Mutations in a nanobody against a Pseudonocardia DUF222 domain-containing protein

Target, a DUF222 domain-containing protein from Pseudonocardia (possibly a single domain of it): MSPSTNQPLLTPRHLAMLRAVAAGRGEALCGCEPDLLIDGRFCDHLATHELFHAGLIITAEPGPIGRRVAADITDIGRQALTVA

Starting nanobody (VHH, 125 residues): QVQLQESGGGLVQAGGSLRLSCAASGRTSSINAVGWFRKAPGKEREFVAAILLLFGLTYYADSVKGRFAFSRDNAKNTVYLQMNSLKPEDTAVYYCVAERRPKNLRMTEESVDYWGQGTQVTVSS

Backbone model:
Amino acid sequence: MSPSTNQPLLTPRHLAMLRAVAAGRGEALCGCEPDLLIDGRFCDHLATHELFHAGLIITAEPGPIGRRVAADITDIGRQALTVA
Amino acid sequence: QVQLQESGGGLVQAGGSLRLSCAASGRTSSINAVGWFRKAPGKEREFVAAILLLFGLTYYADSVKGRFAFSRDNAKNTVYLQMNSLKPEDTAVYYCVAERRPKNLRMTEESVDYWGQGTQVTVSS
Repeated sequence: MSPSTNQPLLTPRHLAMLRAVAAGRGEALCGCEPDLLIDGRFCDHLATHELFHAGLIITAEPGPIGRRVAADITDIGRQALTVA
Repeated sequence: QVQLQESGGGLVQAGGSLRLSCAASGRTSSINAVGWFRKAPGKEREFVAAILLLFGLTYYADSVKGRFAFSRDNAKNTVYLQMNSLKPEDTAVYYCVAERRPKNLRMTEESVDYWGQGTQVTVSS
């Protein structure tokens, strides 16, 4: 049986990252798997990947690989903060 | 390509319970949300509930909130919809649905990427 379902819970780390992005403190380093910076510091790779992959955060605009752009919270991201 | 297989429908008396199952096969790593729609005779197809697979975030239509609940078996790529306190108004064909890149937990027919074949739920008075 394929282990294809995701198992992570929305942790305090994820919520803190989401709140920071919602407050305008987030930047994304553009690429196939964007990195997230909060106040200029790189966030945990796995948590970042999970938030982008699930669609809770998004790059504010497209950019070439390696460019920093603002990160935005999505409607699903806001819904996650409301439920938490 | 993802295939969705519903099961668990049937006939139940009002006040009773059923558990629907939706098993996914194929490129299941490409789907990120699973949900249910239903079509009752004489009514438009309507959204029932959805779950974001990665974090288990759920959203329910007002008509079922508090009575229906998701659960899932990650090892089997299966989500379940526990339907309690069933009413005759819940009688419908229930369709499992999936989205690759969900933008909102409240799904619309336009946002759905994959549809199951449907399973009949009949609630008698």

The site on the target comprised helix residues H14, E50, L51, H53, A54, D75, I76, Q79, A80 and V83, strand residue I58, and loop residues P3, Q7 to L10, G55, L56 and T74. Numbering runs sequentially along each chain and follows no antibody scheme. All structures and binding outcomes here were computed, and none was measured.

In the starting binder, L54 of CDR2 lay against target P8, E50 and A54. Its neighbour F55 sat among target P8, L9, L10, H14, E50, L51, A54 and L56, and binder L57 rested on target A80. In CDR3, P102 met target I76, while N104 and the backbone of L105 hydrogen-bonded to target Q79. Binder N32 (CDR1) and N74 (framework) hydrogen-bonded to target H53 and T5, respectively. Each design below was made by mutating the best binder so far, called the reference, and was compared with it.

The K103->R/N104->R design, altered in CDR3, was predicted to bind the target far more weakly than the starting nanobody. K103 had only grazed target D75 and I76, whereas N104 had hydrogen-bonded to Q79. The variant could not be placed reliably on the target. Adjacent arginines may have brought too much bulk or charge, but their effects could not be separated.

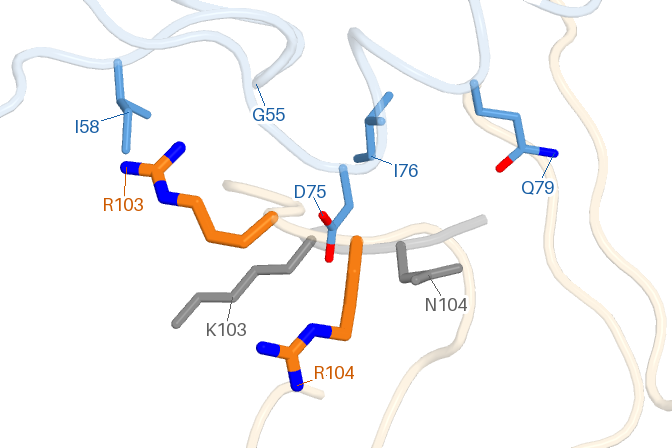
K103->R/N104->R is shown beside target G55, I58, D75, I76 and Q79, with old side chains in gray, new ones in orange and target residues in blue. Only one of the repeated predictions is pictured each time, with dashes for its possible hydrogen bonds; some don't hold up in repeat predictions, and the text doesn't count them.

L54->F/P102->S was expected to improve binding, and this design became the reference. In CDR2, F54 kept the leucine's contacts with target P8, E50 and A54 and also reached H53, while in CDR3, S102 largely let go of target I76. The pose shifted: the backbones of binder L53 and F54 hydrogen-bonded to target Q7, and binder N32 lost its bond to target H53. The ring plausibly covered the helix surface better, though either mutation could have contributed.

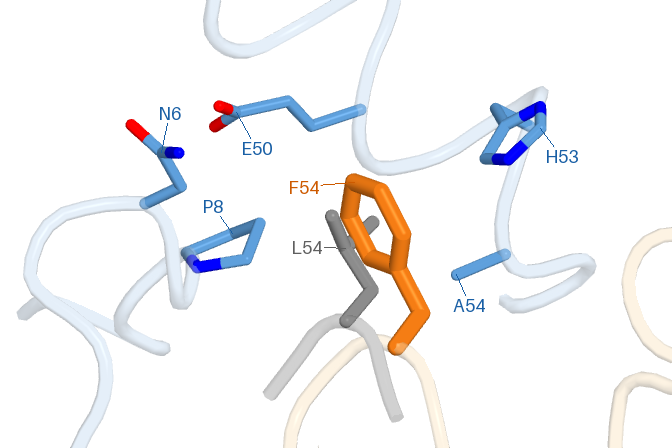
L54->F is shown with target N6, P8, E50, H53 and A54.

The modelled complex with the L57->F/K103->G design held together far less tightly than the reference. L57 in CDR2 had been lying on target A80 and V83, and K103 had skimmed D75 and I76. No dependable binding mode emerged. The ring may have fitted poorly against the helix, or glycine may have loosened CDR3.

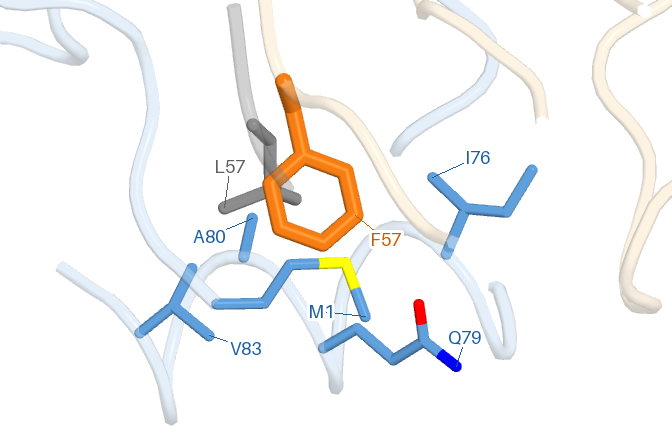
L57->F is shown with target I76, Q79, A80 and V83.

N104->S was about neutral for predicted binding, so the reference kept N104. Like asparagine, serine at this CDR3 position hydrogen-bonded to target D75 and Q79 and sat against D75. A small hydroxyl side chain could apparently do the amide's job.

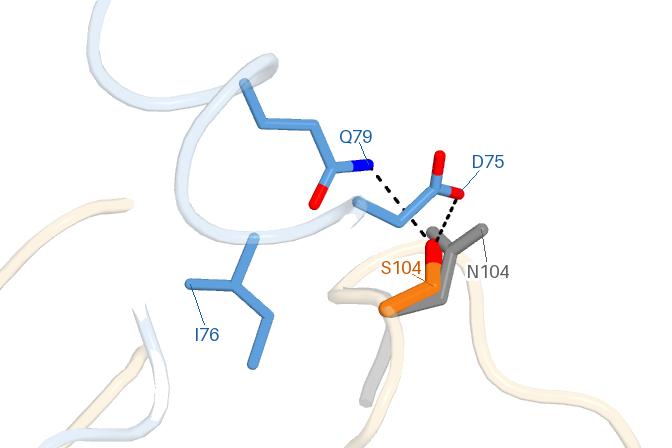
N104->S is shown with target D75, I76 and Q79.

All told, the G56->N/R106->G design was computed to bind much more weakly. G56 in CDR2 had made only glancing contact with target Q7, as had R106 in CDR3 with target Q79, yet the variant's position on the target became uncertain. Such slight contacts did not explain the result. Removing one glycine and adding another could have changed the shapes of the loops.

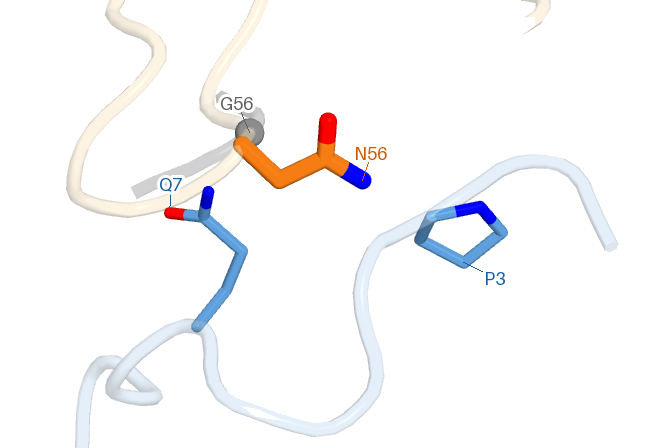
G56->N is shown with target P3 and Q7.

F54->R was expected to weaken binding greatly. Phenylalanine had covered target P8, E50, H53 and A54, and arginine retained only A54, forming no salt bridge with E50. The backbone bond from binder L53 to target Q7 disappeared, although binder N32 gained a hydrogen bond to the backbone of target A54. Despite its glutamate, this patch seemed to favor a flat nonpolar face over a flexible positive charge.

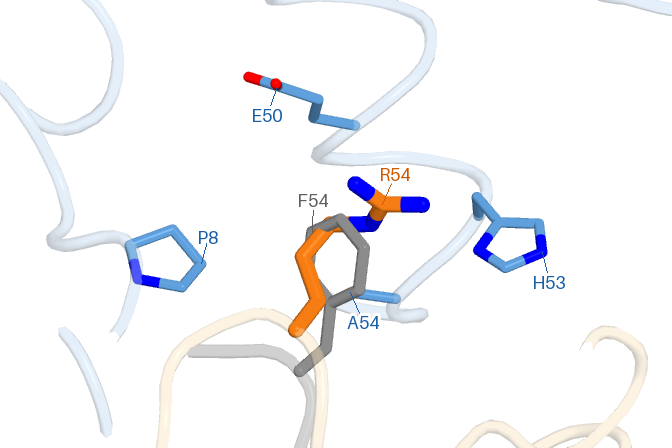
F54->R is shown with target P8, E50, H53 and A54.

The complex with the L105->V design was predicted to be much less tight than the reference. L105 in CDR3 had leaned on target I76 and hydrogen-bonded through its backbone to Q79, while valine hardly reached I76. Binder N104 settled against target I58 and T74 and lost its own bond to Q79. The shorter, beta-branched residue probably could not hold this part of the loop in place on the helix.

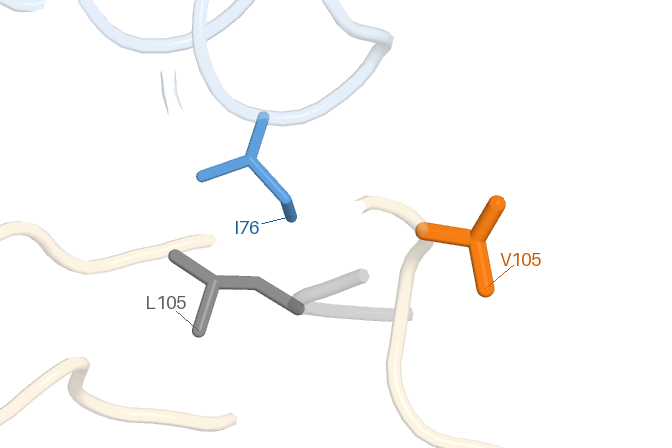
L105->V is shown with target I76, with the old binder laid onto the new pose.

Y59->G was a loss for modelled binding. This CDR2 tyrosine had only brushed target Q79, and glycine made no consistent contact. The backbone hydrogen bonds from binder L53 and F54 to target Q7 also vanished, suggesting that the tyrosine helped position CDR2 even while touching little of the target.

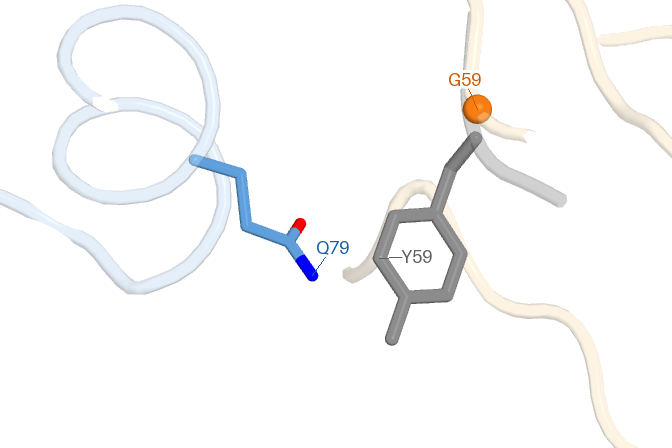
Y59->G is shown with target Q79.

The K103->M design was predicted to bind the target more strongly and became the reference, adding M103 to F54 and S102. Where lysine had scarcely engaged target D75 and I76, methionine nestled against G55 and T74, and its backbone hydrogen-bonded to that of target I76. An uncharged, flexible side chain is easier to bury than lysine, which may have let CDR3 approach closely enough to pair backbones.

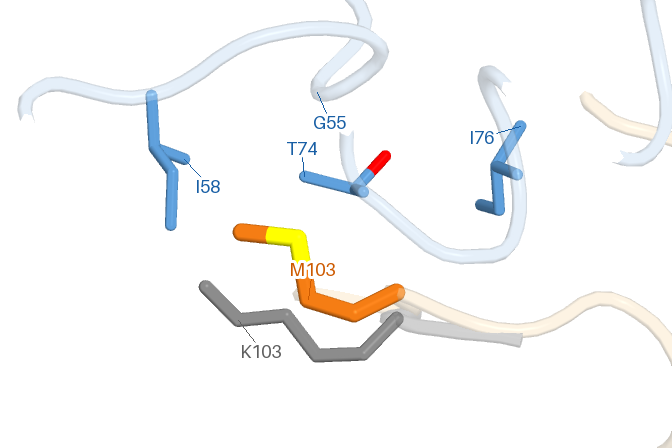
K103->M is shown with target G55, I58, T74 and I76.

L57->A was expected to weaken binding sharply relative to the new reference. Leucine had spanned target A80 and V83, and with alanine the nanobody found no convincing placement. A methyl group was probably too short to reach this nonpolar face of the helix.

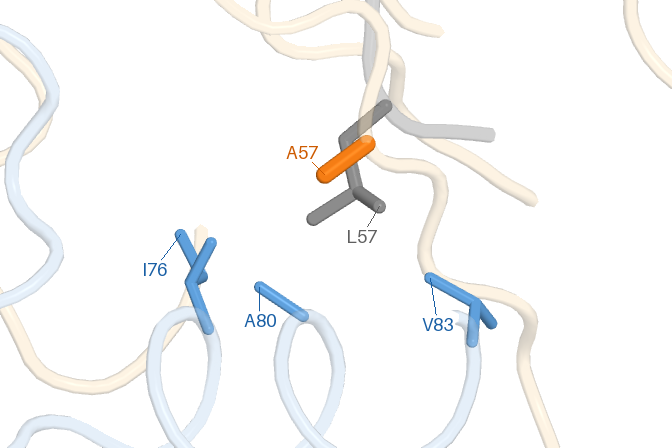
L57->A is shown with target I76, A80 and V83.

The computed complex with the F54->L/N104->D design was far weaker than the reference. The mutations removed the ring lying on target P8, E50, H53 and A54 and replaced the amide that bonded to D75 and Q79. No reliable structure of the complex resulted. Aspartate could have been repelled by target D75, but this pair did not isolate that effect.

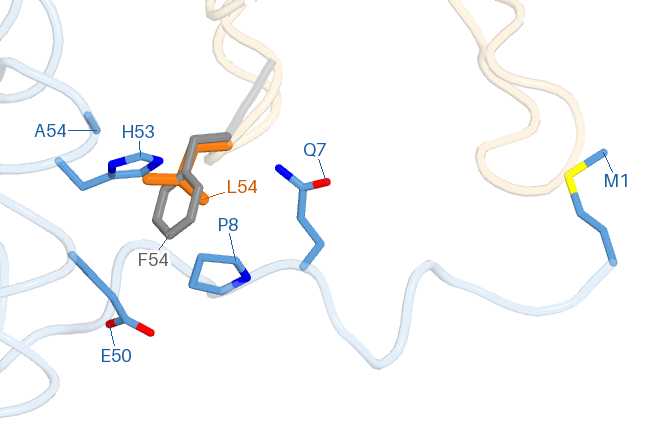
F54->L is shown with target Q7, P8, E50, H53 and A54.

F54->L alone was a large loss for predicted binding. Without the ring against target P8, E50, H53 and A54, the binding mode was again unresolved, so this mutation could have accounted for the preceding result. Leucine had nevertheless made contacts here in the starting nanobody. The shifted interface, with binder S102 and M103 present, may have come to depend on the larger side chain.

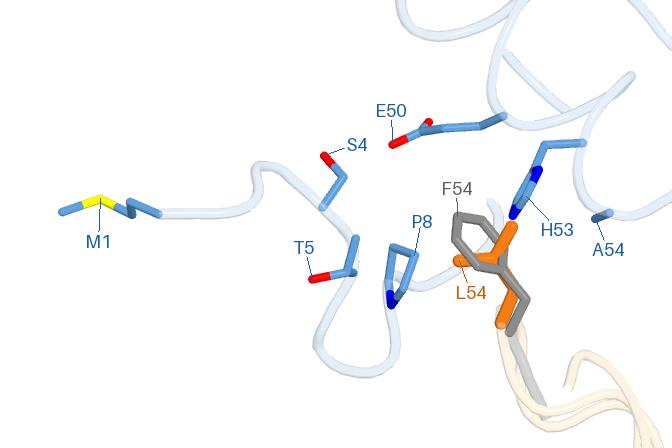
F54->L is shown with target S4, T5, P8, E50, H53 and A54.

Overall, the Y59->D design was modelled as binding far more weakly. In this reference Y59 rested on target Q79, which aspartate barely reached. Binder L57 lost target V83 and binder N104 lost its bond to Q79, although binder M103 picked up target I58. As with glycine, replacing the tyrosine disturbed contacts elsewhere, consistent with a supporting role for the ring.

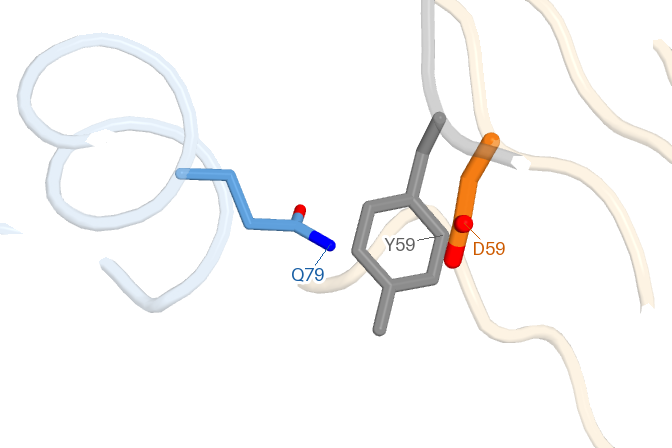
Y59->D is shown with target Q79.

L53->F/F55->M, both in CDR2, was expected to reduce binding severely. L53 had been peripheral, just touching target Q7, whereas F55 had been surrounded by target P8, L9, L10, H14, E50, A54 and L56. The variant had no trustworthy pose. Losing the ring from that largely hydrophobic pocket seemed the likelier cause, but added bulk at binder position 53 could also have mattered.

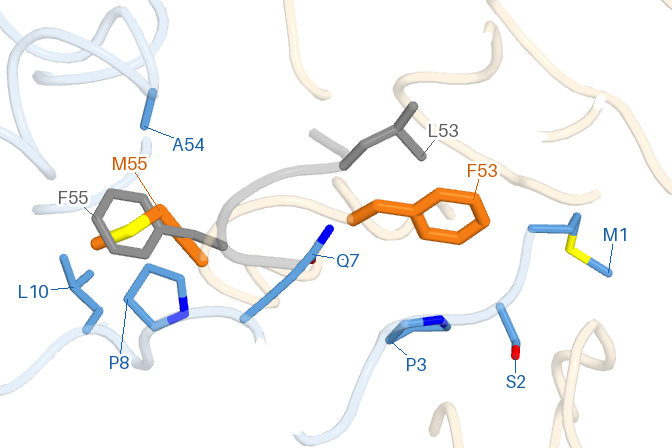
L53->F/F55->M is shown with target P3, Q7, P8, L10 and A54.

The predicted complex with the T58->L/M103->W design was much less tight than the reference. T58 in CDR2 had lain at the edge of target V83, while M103 had fitted against G55 and T74 and paired backbones with I76. New contacts could not be assigned with confidence. Tryptophan may have been too large for that close approach, or leucine may have disturbed CDR2.

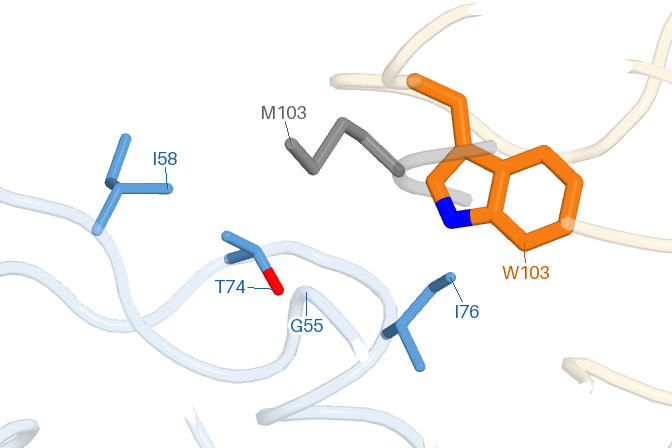
M103->W is shown with target G55, I58, T74 and I76, with the variant laid onto the earlier design's pose.

F55->V/L57->F was a heavy loss for computed binding. It shrank the side chain in the pocket around target L10 and L56 and enlarged the one on target A80 and V83, leaving no well-defined complex. Both positions stayed hydrophobic, which suggested that size and shape mattered at one or both.

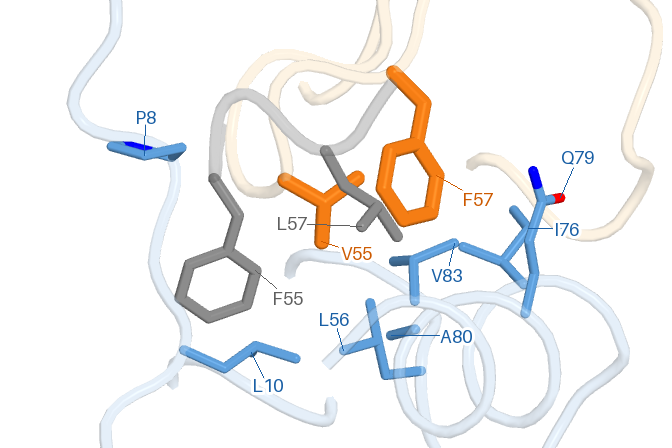
F55->V/L57->F is shown with target P8, L10, L56, I76, A80 and V83.

On balance, the L52->E design was predicted to bind more weakly. L52 in CDR2 had pressed against target I76, whereas glutamate only skirted A54 and I76. Binder L57 moved from target V83 to L56, and binder N104 and L105 lost their bonds to target Q79. New contacts, from the binder T58 backbone to target Q79 and from binder M103 to target I58, did not compensate. A carboxylate was probably ill suited to this nonpolar spot.

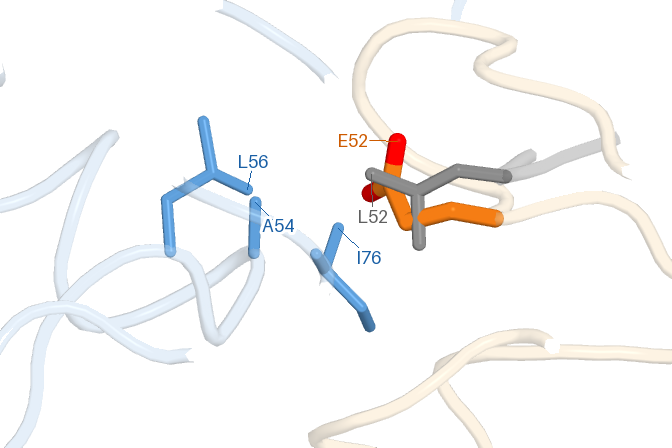
L52->E is shown with target A54, L56 and I76.

F54->L/N104->H was expected to weaken binding greatly. The reference had F54 on target P8, E50, H53 and A54 and N104 bonded to D75 and Q79, but the variant could not be positioned with any certainty. Since F54->L had done the same alone, little could be concluded about histidine.

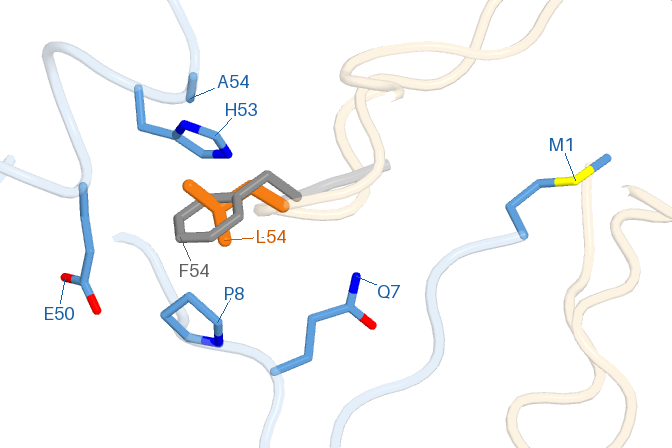
F54->L is shown with target M1, Q7, P8, E50, H53 and A54.

The modelled complex with the F55->V design was far less tight than the reference. Phenylalanine had joined target P8 to L10 and H14 on one side with E50, A54 and L56 on the other, and valine gave no credible binding mode. It was probably too small to fill the pocket. This mutation alone could explain the F55->V/L57->F result, leaving the effect of L57->F unsettled.

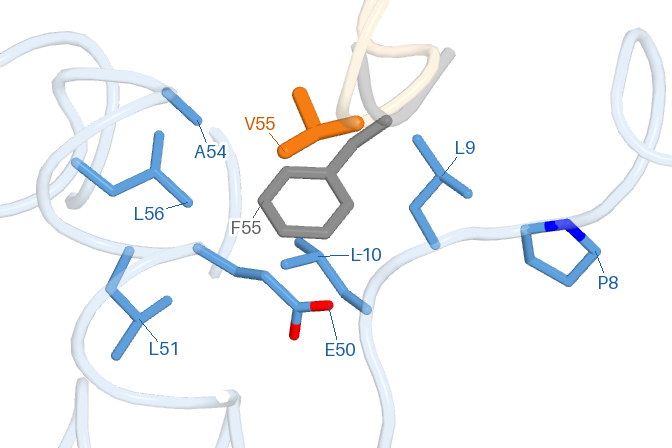
F55->V is shown with target P8, L9, L10, E50, L51, A54 and L56.

The best design overall carried L54->F/P102->S/K103->M. It was predicted to bind far better than the starting nanobody, with moderate confidence in the modelled interface.

Final nanobody: QVQLQESGGGLVQAGGSLRLSCAASGRTSSINAVGWFRKAPGKEREFVAAILLFFGLTYYADSVKGRFAFSRDNAKNTVYLQMNSLKPEDTAVYYCVAERRSMNLRMTEESVDYWGQGTQVTVSS

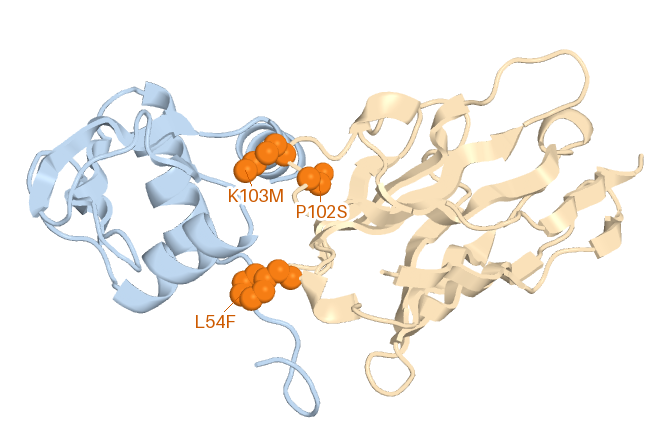
The whole final complex is shown with the target in pale blue, the binder in pale orange and the side chains from L54->F/P102->S/K103->M as orange spheres.

The predictions favored a mostly hydrophobic CDR2 with closely fitted side chains. That meant phenylalanine at binder position 54 over target P8, E50, H53 and A54, and another at 55 in the pocket around target L10 and L56. It also meant leucines at binder 52 against target I76 and at 57 against target A80 and V83, with tyrosine at 59 beside target Q79. In CDR3, they favored methionine at 103 against target G55 and T74, with its backbone bonded to I76, and leucine at 105 on target I76. Binder position 104 accepted either asparagine or serine as a small, neutral hydrogen-bonding partner for target D75 and Q79.

The predictions disfavored smaller side chains at binder positions 54, 55, 57, 59 and 105, as well as the charged replacements tried at 52, 54 and 59. Larger residues at 53, 57, 58, 103 and 104, aspartate at 104, and glycine changes at 56, 103 and 106 appeared only in poorly performing pairs, so the evidence against each of those was weaker.